Side-chain recognition between a nanobody and asparagine synthetase

A protein surface that mixes nonpolar side chains, charged groups and exposed backbone poses a problem of matching: a partner must cover the oily parts while replacing the water it strips from the polar ones. The site studied here, on the probable glutamine-hydrolyzing asparagine synthetase of Dictyostelium discoideum, was such a surface, and the binder was a nanobody (VHH). All structures and binding outcomes described here were computed, not measured.

Target sequence: CGILAILNSLEEASKLRKKALSLSSRLRHRGPDWNGIYQSSDSILTHERLAIVGLENGAQPLLNEDETIALTVNGEIYNHEKLREDLVATGKHTFKTHSDCEPILHLYEDKGDDFVHMLDGDFAFVVYNKKANSFLAARDPIGVVPLYIGWHKDGSIWFSSEMKAIKDDCYKFQPFPPGHYFSSKTK

Starting nanobody: EVQLLESGGGEVQPGGSLRLSCAASGFTVSETYISWYRQAPGKQREWVSTIYNTGRTYYAESVKGRFTISRDNAKNTLYLQMSSLRAEDTAVYYCVEGAVTMGQDYWGQGTLVTVKP

Predicted starting complex, target first:
Amino acid sequence: CGILAILNSLEEASKLRKKALSLSSRLRHRGPDWNGIYQSSDSILTHERLAIVGLENGAQPLLNEDETIALTVNGEIYNHEKLREDLVATGKHTFKTHSDCEPILHLYEDKGDDFVHMLDGDFAFVVYNKKANSFLAARDPIGVVPLYIGWHKDGSIWFSSEMKAIKDDCYKFQPFPPGHYFSSKTK
Amino acid sequence: EVQLLESGGGEVQPGGSLRLSCAASGFTVSETYISWYRQAPGKQREWVSTIYNTGRTYYAESVKGRFTISRDNAKNTLYLQMSSLRAEDTAVYYCVEGAVTMGQDYWGQGTLVTVKP
């Protein structure tokens, strides 16, 4: 499975969408695939998976109630049941899927940048709030799930599961360091 | 303000043992994941071990079976029990709370472990 996220691009929205779909296709495995896309005026998140994998996890990118927050994620969140229980207890959130990763959406909404430490799992993700125009990317402390970060000349920040989706467009790119997060607020 | 203070380093013979401590203030050790890293002279920092808020523990392959990470919630302190120490374990050891902000180079003072050749 693969993720691609292009955040805060100066490219025209239809051209951005066309490029992102082309690049996301580089992340597909052979055989029947499914892909999902979430787009704002300047940002786009995609997810690619085999059609037979993880249907119980819901379609990605995952969305909050009013679709202002989107999450593209690979991995597993082992403490998802406790996180979900706590989030439901606030009375502020409605879960749409059975995905163990869905709590990340609501944690970002409630806590901003201050939630990654609460996760027990293997993960790489990008979560984006369209209304606030904010985003956060994170990778588990061991680095089990791959993630790359890239910088585009137009100022956009790119994230992908594989370097091949970003290497031709970004002037600088590198593996995303395990145990780290990147925040649009602190860059 | 979150603070972590490493201690317990020192000189030890090969095959010896040490226990490192990481005293936490400004947060509760049971509510976050915390990791030990180490950096040998002239080498990149490497991950050693993580304890998650759930109590799950993980270890780098190079230290499995020799090191044990644990925490004492009453003292708000983490430990790294090191045994069967080898020369290649010589390094400055750091504890780190949660995820590190990308681009940040500060890791604190750490605690030096020297295993005599």

Residues are numbered sequentially along each chain, not by an antibody convention.

The first step, A99S, added a hydroxyl to a binder CDR3 alanine that lay against target V116, H180 and Y181. The change was predicted to weaken binding greatly, and no reliable pose emerged. A polar group may have been costly to bury there.

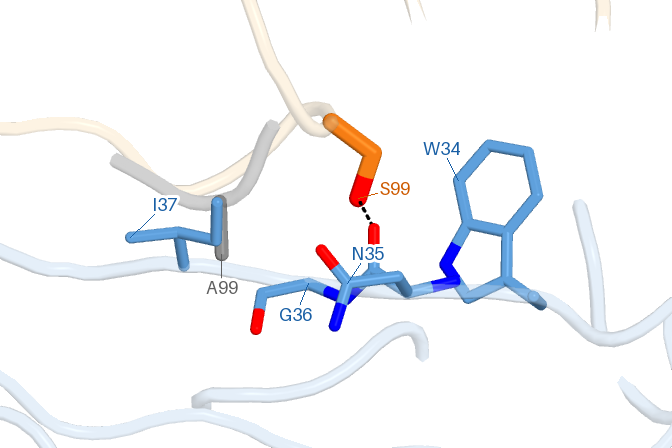
A99S, with the old binder overlaid on the new pose, shows the old side chain in gray, the new in orange and target W34 to I37 in blue. These views use one predicted model apiece and draw its polar contacts as dashes; the text goes by what most predictions agree on, which may be fewer bonds.

Y33S shortened a CDR1 tyrosine that touched target H117 and P141 and shared a backbone hydrogen bond with H117. The predicted outcome was a large loss. The binder could not be placed with confidence, which suggested that the ring's packing mattered, since serine offers the same backbone groups.

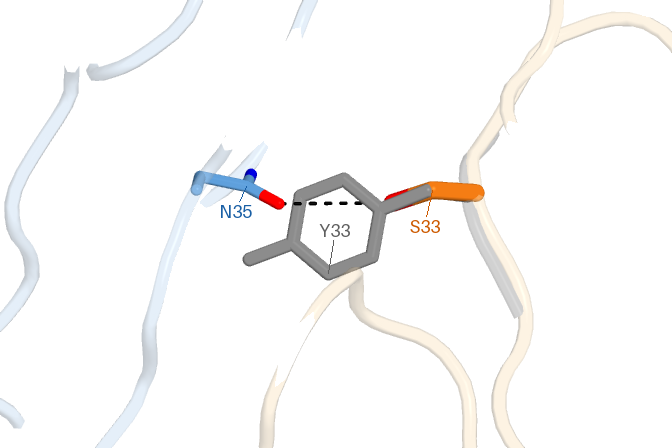
Y33S is shown near target N35, with the old binder overlaid on the new pose.

R56E reversed the charge of a CDR2 arginine that formed a salt bridge with target D120. Against the start, the variant was computed to be far worse. Its pose was uncertain, but repulsion between two carboxylates was a plausible cause.

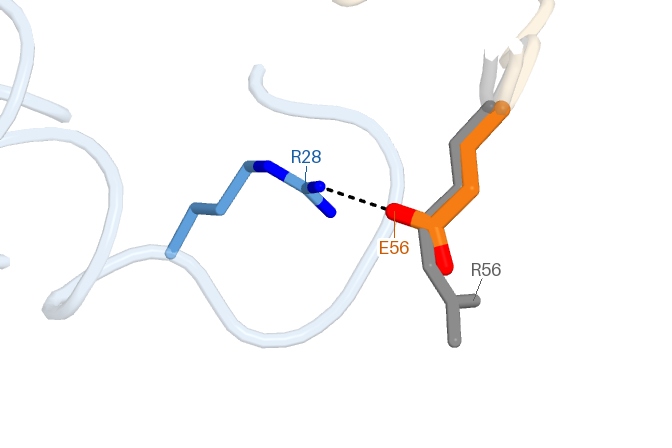
R56E is shown near target R28, with the old binder overlaid on the new pose.

Y58T replaced a CDR2 tyrosine that rested on target I142. Predicted affinity fell sharply, and the complex had no dependable arrangement. Threonine was probably too short to cover the isoleucine.

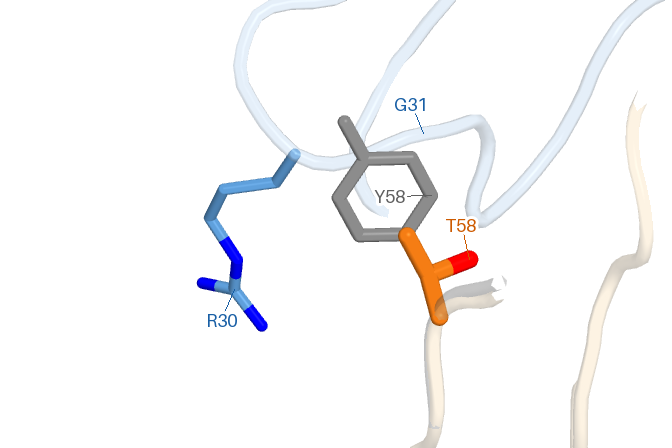
Y58T is shown near target R30 and G31, with the old binder overlaid on the new pose.

R56Q put a neutral amide in place of the arginine paired with target D120. This was predicted to weaken binding greatly, again without a trustworthy pose. Repulsion could not explain both replacements, so the positive charge or reach of arginine itself seemed important.

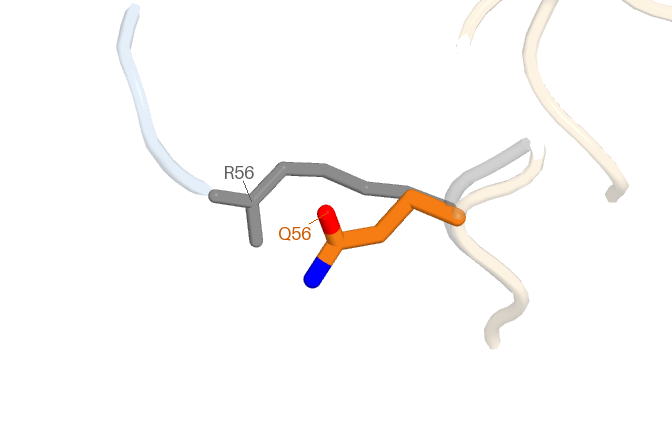
R56Q is shown with the old binder overlaid on the new pose and no target residue near enough to draw.

A99P introduced proline where alanine met target V116, H180 and Y181. The modelled outcome was an improvement, and this became the best design so far. Proline kept those contacts and also reached target H117. Elsewhere, binder T50 met target P141, while binder M102 left target W151. The compact nonpolar ring probably filled the space more fully and may have stiffened CDR3.

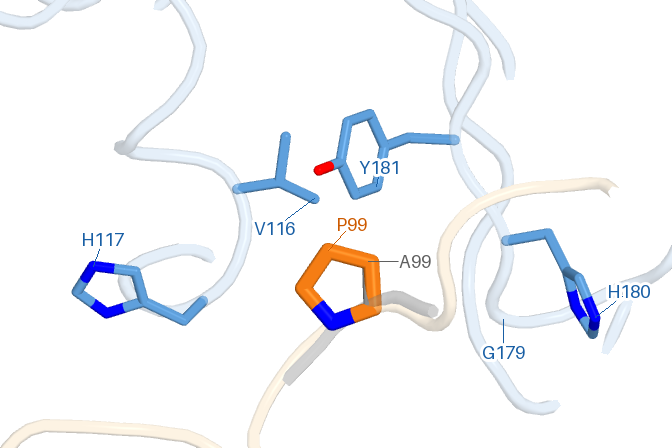
A99P is shown among target V116, H117, H180 and Y181.

P99W exchanged that proline, seated against target V116, H117, H180 and Y181, for tryptophan. The variant was computed to be far worse than the best design so far. No convincing pose was found, presumably because the indole was too bulky.

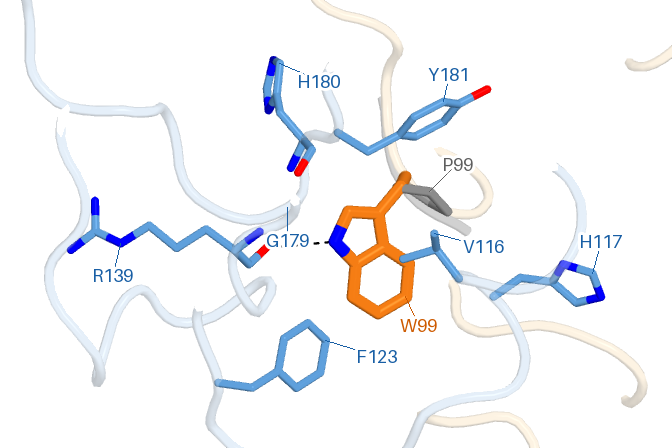
P99W is shown among target V116, H117, F123, R139 and Y181.

T32H+Y33L altered two CDR1 residues that touched target H117, with the tyrosine also covering V116 and P141. Predicted affinity dropped steeply, and the binder's placement became uncertain. Loss of the aromatic ring would agree with Y33S, although the histidine could also have contributed.

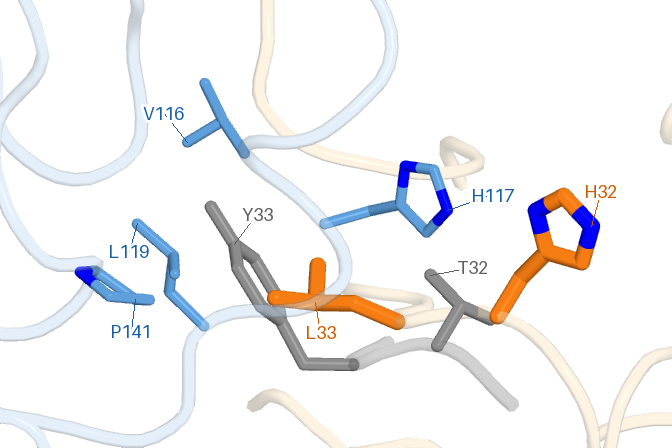
T32H+Y33L is shown beside target V116, H117, L119 and P141.

N53S+M102L changed a CDR2 asparagine hydrogen-bonded to the backbone of target M118, and a CDR3 methionine lying among target I149, F176, P177 and F182. The pair was predicted to strengthen binding slightly, and both changes were carried forward. Serine only grazed target N79 and M118, whereas leucine kept the nonpolar contacts and the backbone hydrogen bond to target Y181. The less flexible leucine may have offset the bond lost at position 53, but neither change was tested alone.

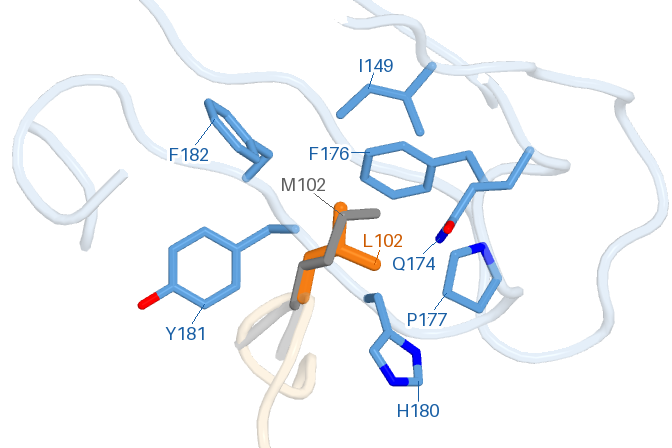
M102L is shown among target I149, F176, P177 and F182.

T32A+P99L trimmed the threonine touching target H117 and replaced the proline beside target V116, H117, H180 and Y181. The predicted result was a large loss. Alanine made no lasting contact, while leucine touched target G179 in place of H117. Binder Y33 lost both its packing and its backbone bond with H117, and binder Y52 traded target L119 for G121. The larger leucine may have displaced CDR1, though trimming position 32 could also have loosened it.

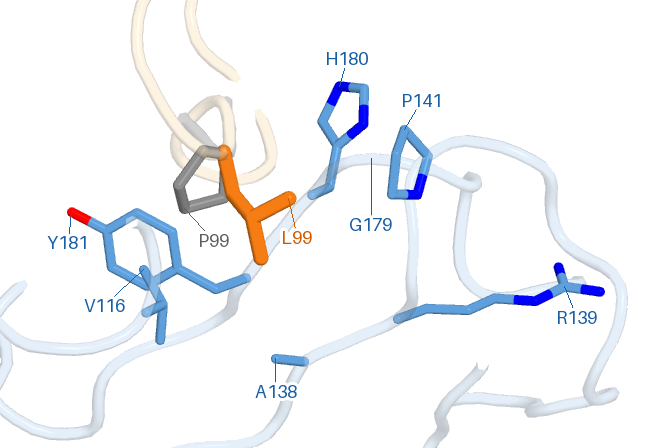
P99L is shown among target V116, G179, H180 and Y181.

T32S+E97R changed the same threonine on target H117, together with a CDR3 glutamate that only brushed that histidine. The variant was computed to be better than the best design so far and took its place. Both new residues lay against H117 and hydrogen-bonded to it, and R97 formed a salt bridge with target D114, although binder Y52 lost contact with target L119. Placing a positive charge near the aspartate probably helped, but the gain belonged to the pair.

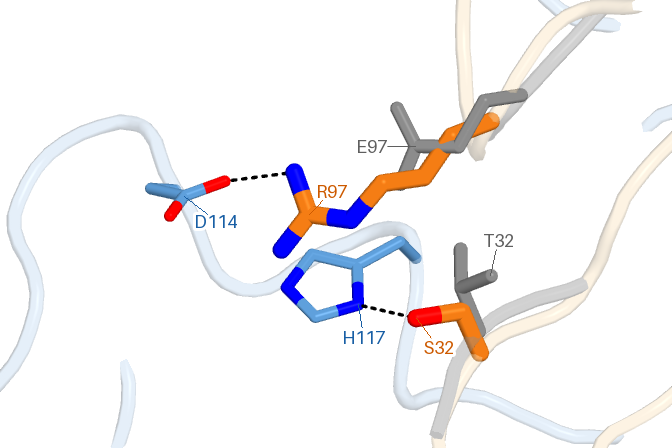
T32S+E97R is shown beside target D114 and H117.

P99T placed a branched, polar residue where proline now touched target V116, H180 and Y181. Predicted affinity fell a long way. Threonine kept these neighbours and added G179, while binder Y52 gained target I142 and binder L102 lost target I149. These contacts hardly explained so large a loss. A buried hydroxyl, as suspected for serine, or a looser loop may have been responsible.

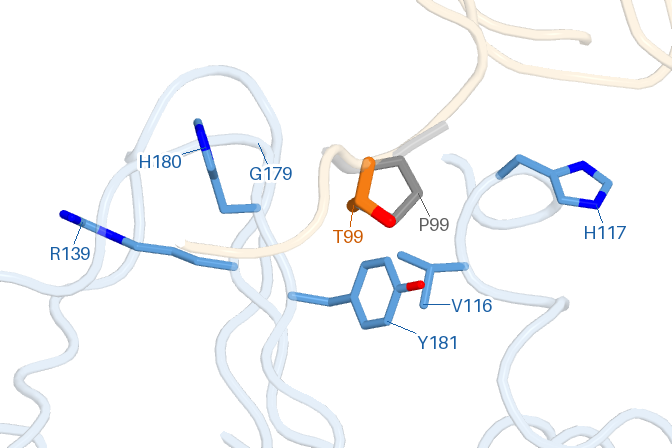
P99T is shown among target V116, G179, H180 and Y181.

R97Y substituted tyrosine for the arginine that engaged target D114 and H117. The change was predicted to weaken binding greatly and left no well-defined pose. Tyrosine cannot form the salt bridge, and its rigid ring may have fitted poorly where a flexible chain had lain.

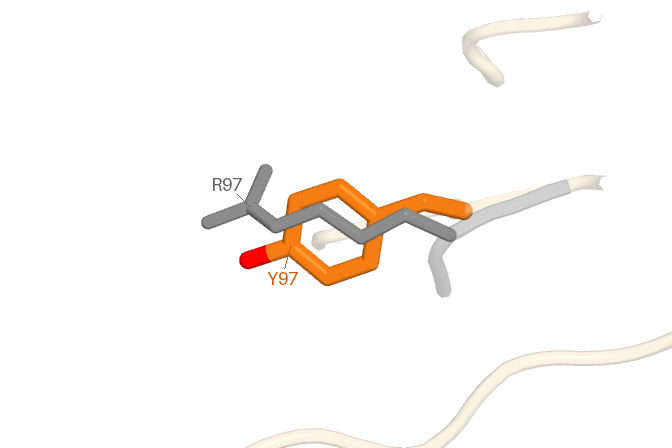
R97Y is shown with the old binder overlaid on the new pose and no target residue near enough to draw.

V100L lengthened a CDR3 valine that touched target H180 and made backbone hydrogen bonds with target G179 and Y181. The predicted outcome was essentially no change, so valine was retained. Leucine preserved all these interactions, and binder Y52 gained contact with target G121. The position appeared to work mainly through its backbone.

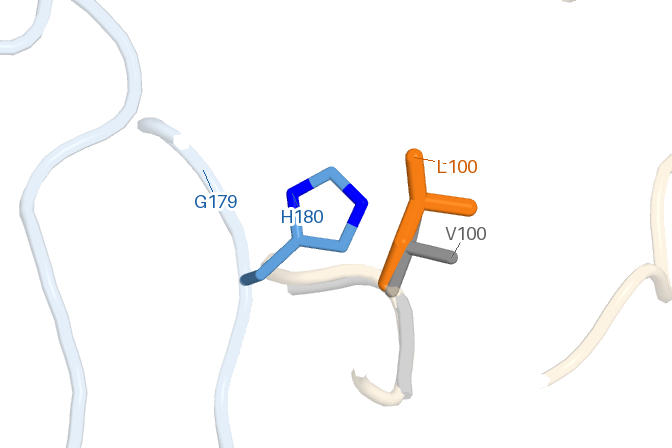
V100L is shown beside target G179 and H180.

The best design overall carried T32S+N53S+E97R+A99P+M102L. It was predicted to bind far better than the start, with a confidently modelled interface.

Final nanobody: EVQLLESGGGEVQPGGSLRLSCAASGFTVSESYISWYRQAPGKQREWVSTIYSTGRTYYAESVKGRFTISRDNAKNTLYLQMSSLRAEDTAVYYCVRGPVTLGQDYWGQGTLVTVKP

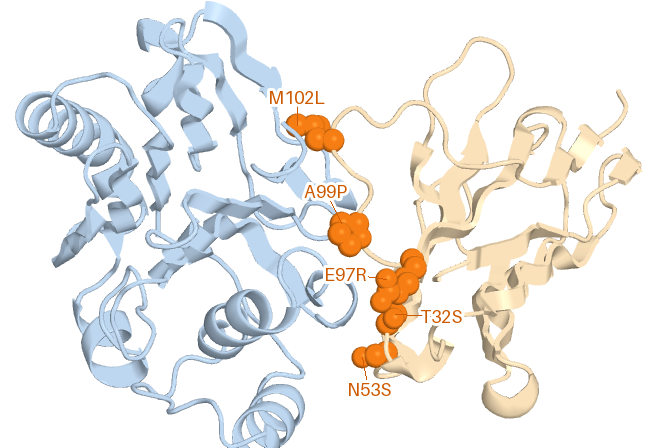
The whole final complex shows the target in pale blue and the binder in pale orange, with side chains that differ from the start as orange spheres.

For this target, the predictions favored a CDR3 whose backbone at positions 100 and 102 hydrogen-bonded to the target strand spanning G179 to F182. Position 99 called for a compact nonpolar residue, proline ahead of alanine. Valine and leucine served equally at 100, and leucine or methionine at 102 fitted among target I149, F176, P177 and F182. At target H117 and nearby D114, the favored binder residues were Y33 and the combination of S32 with R97. In CDR2, the predictions favored arginine at 56 for target D120 and tyrosine at 58 for target I142. Binder W47, Y52, T54 and T101 also lined the interface but were never varied.

The predictions disfavored bulky or hydroxyl-bearing residues at 99, smaller nonaromatic replacements for the tyrosines at 33 and 58, and removal of either arginine facing a target aspartate.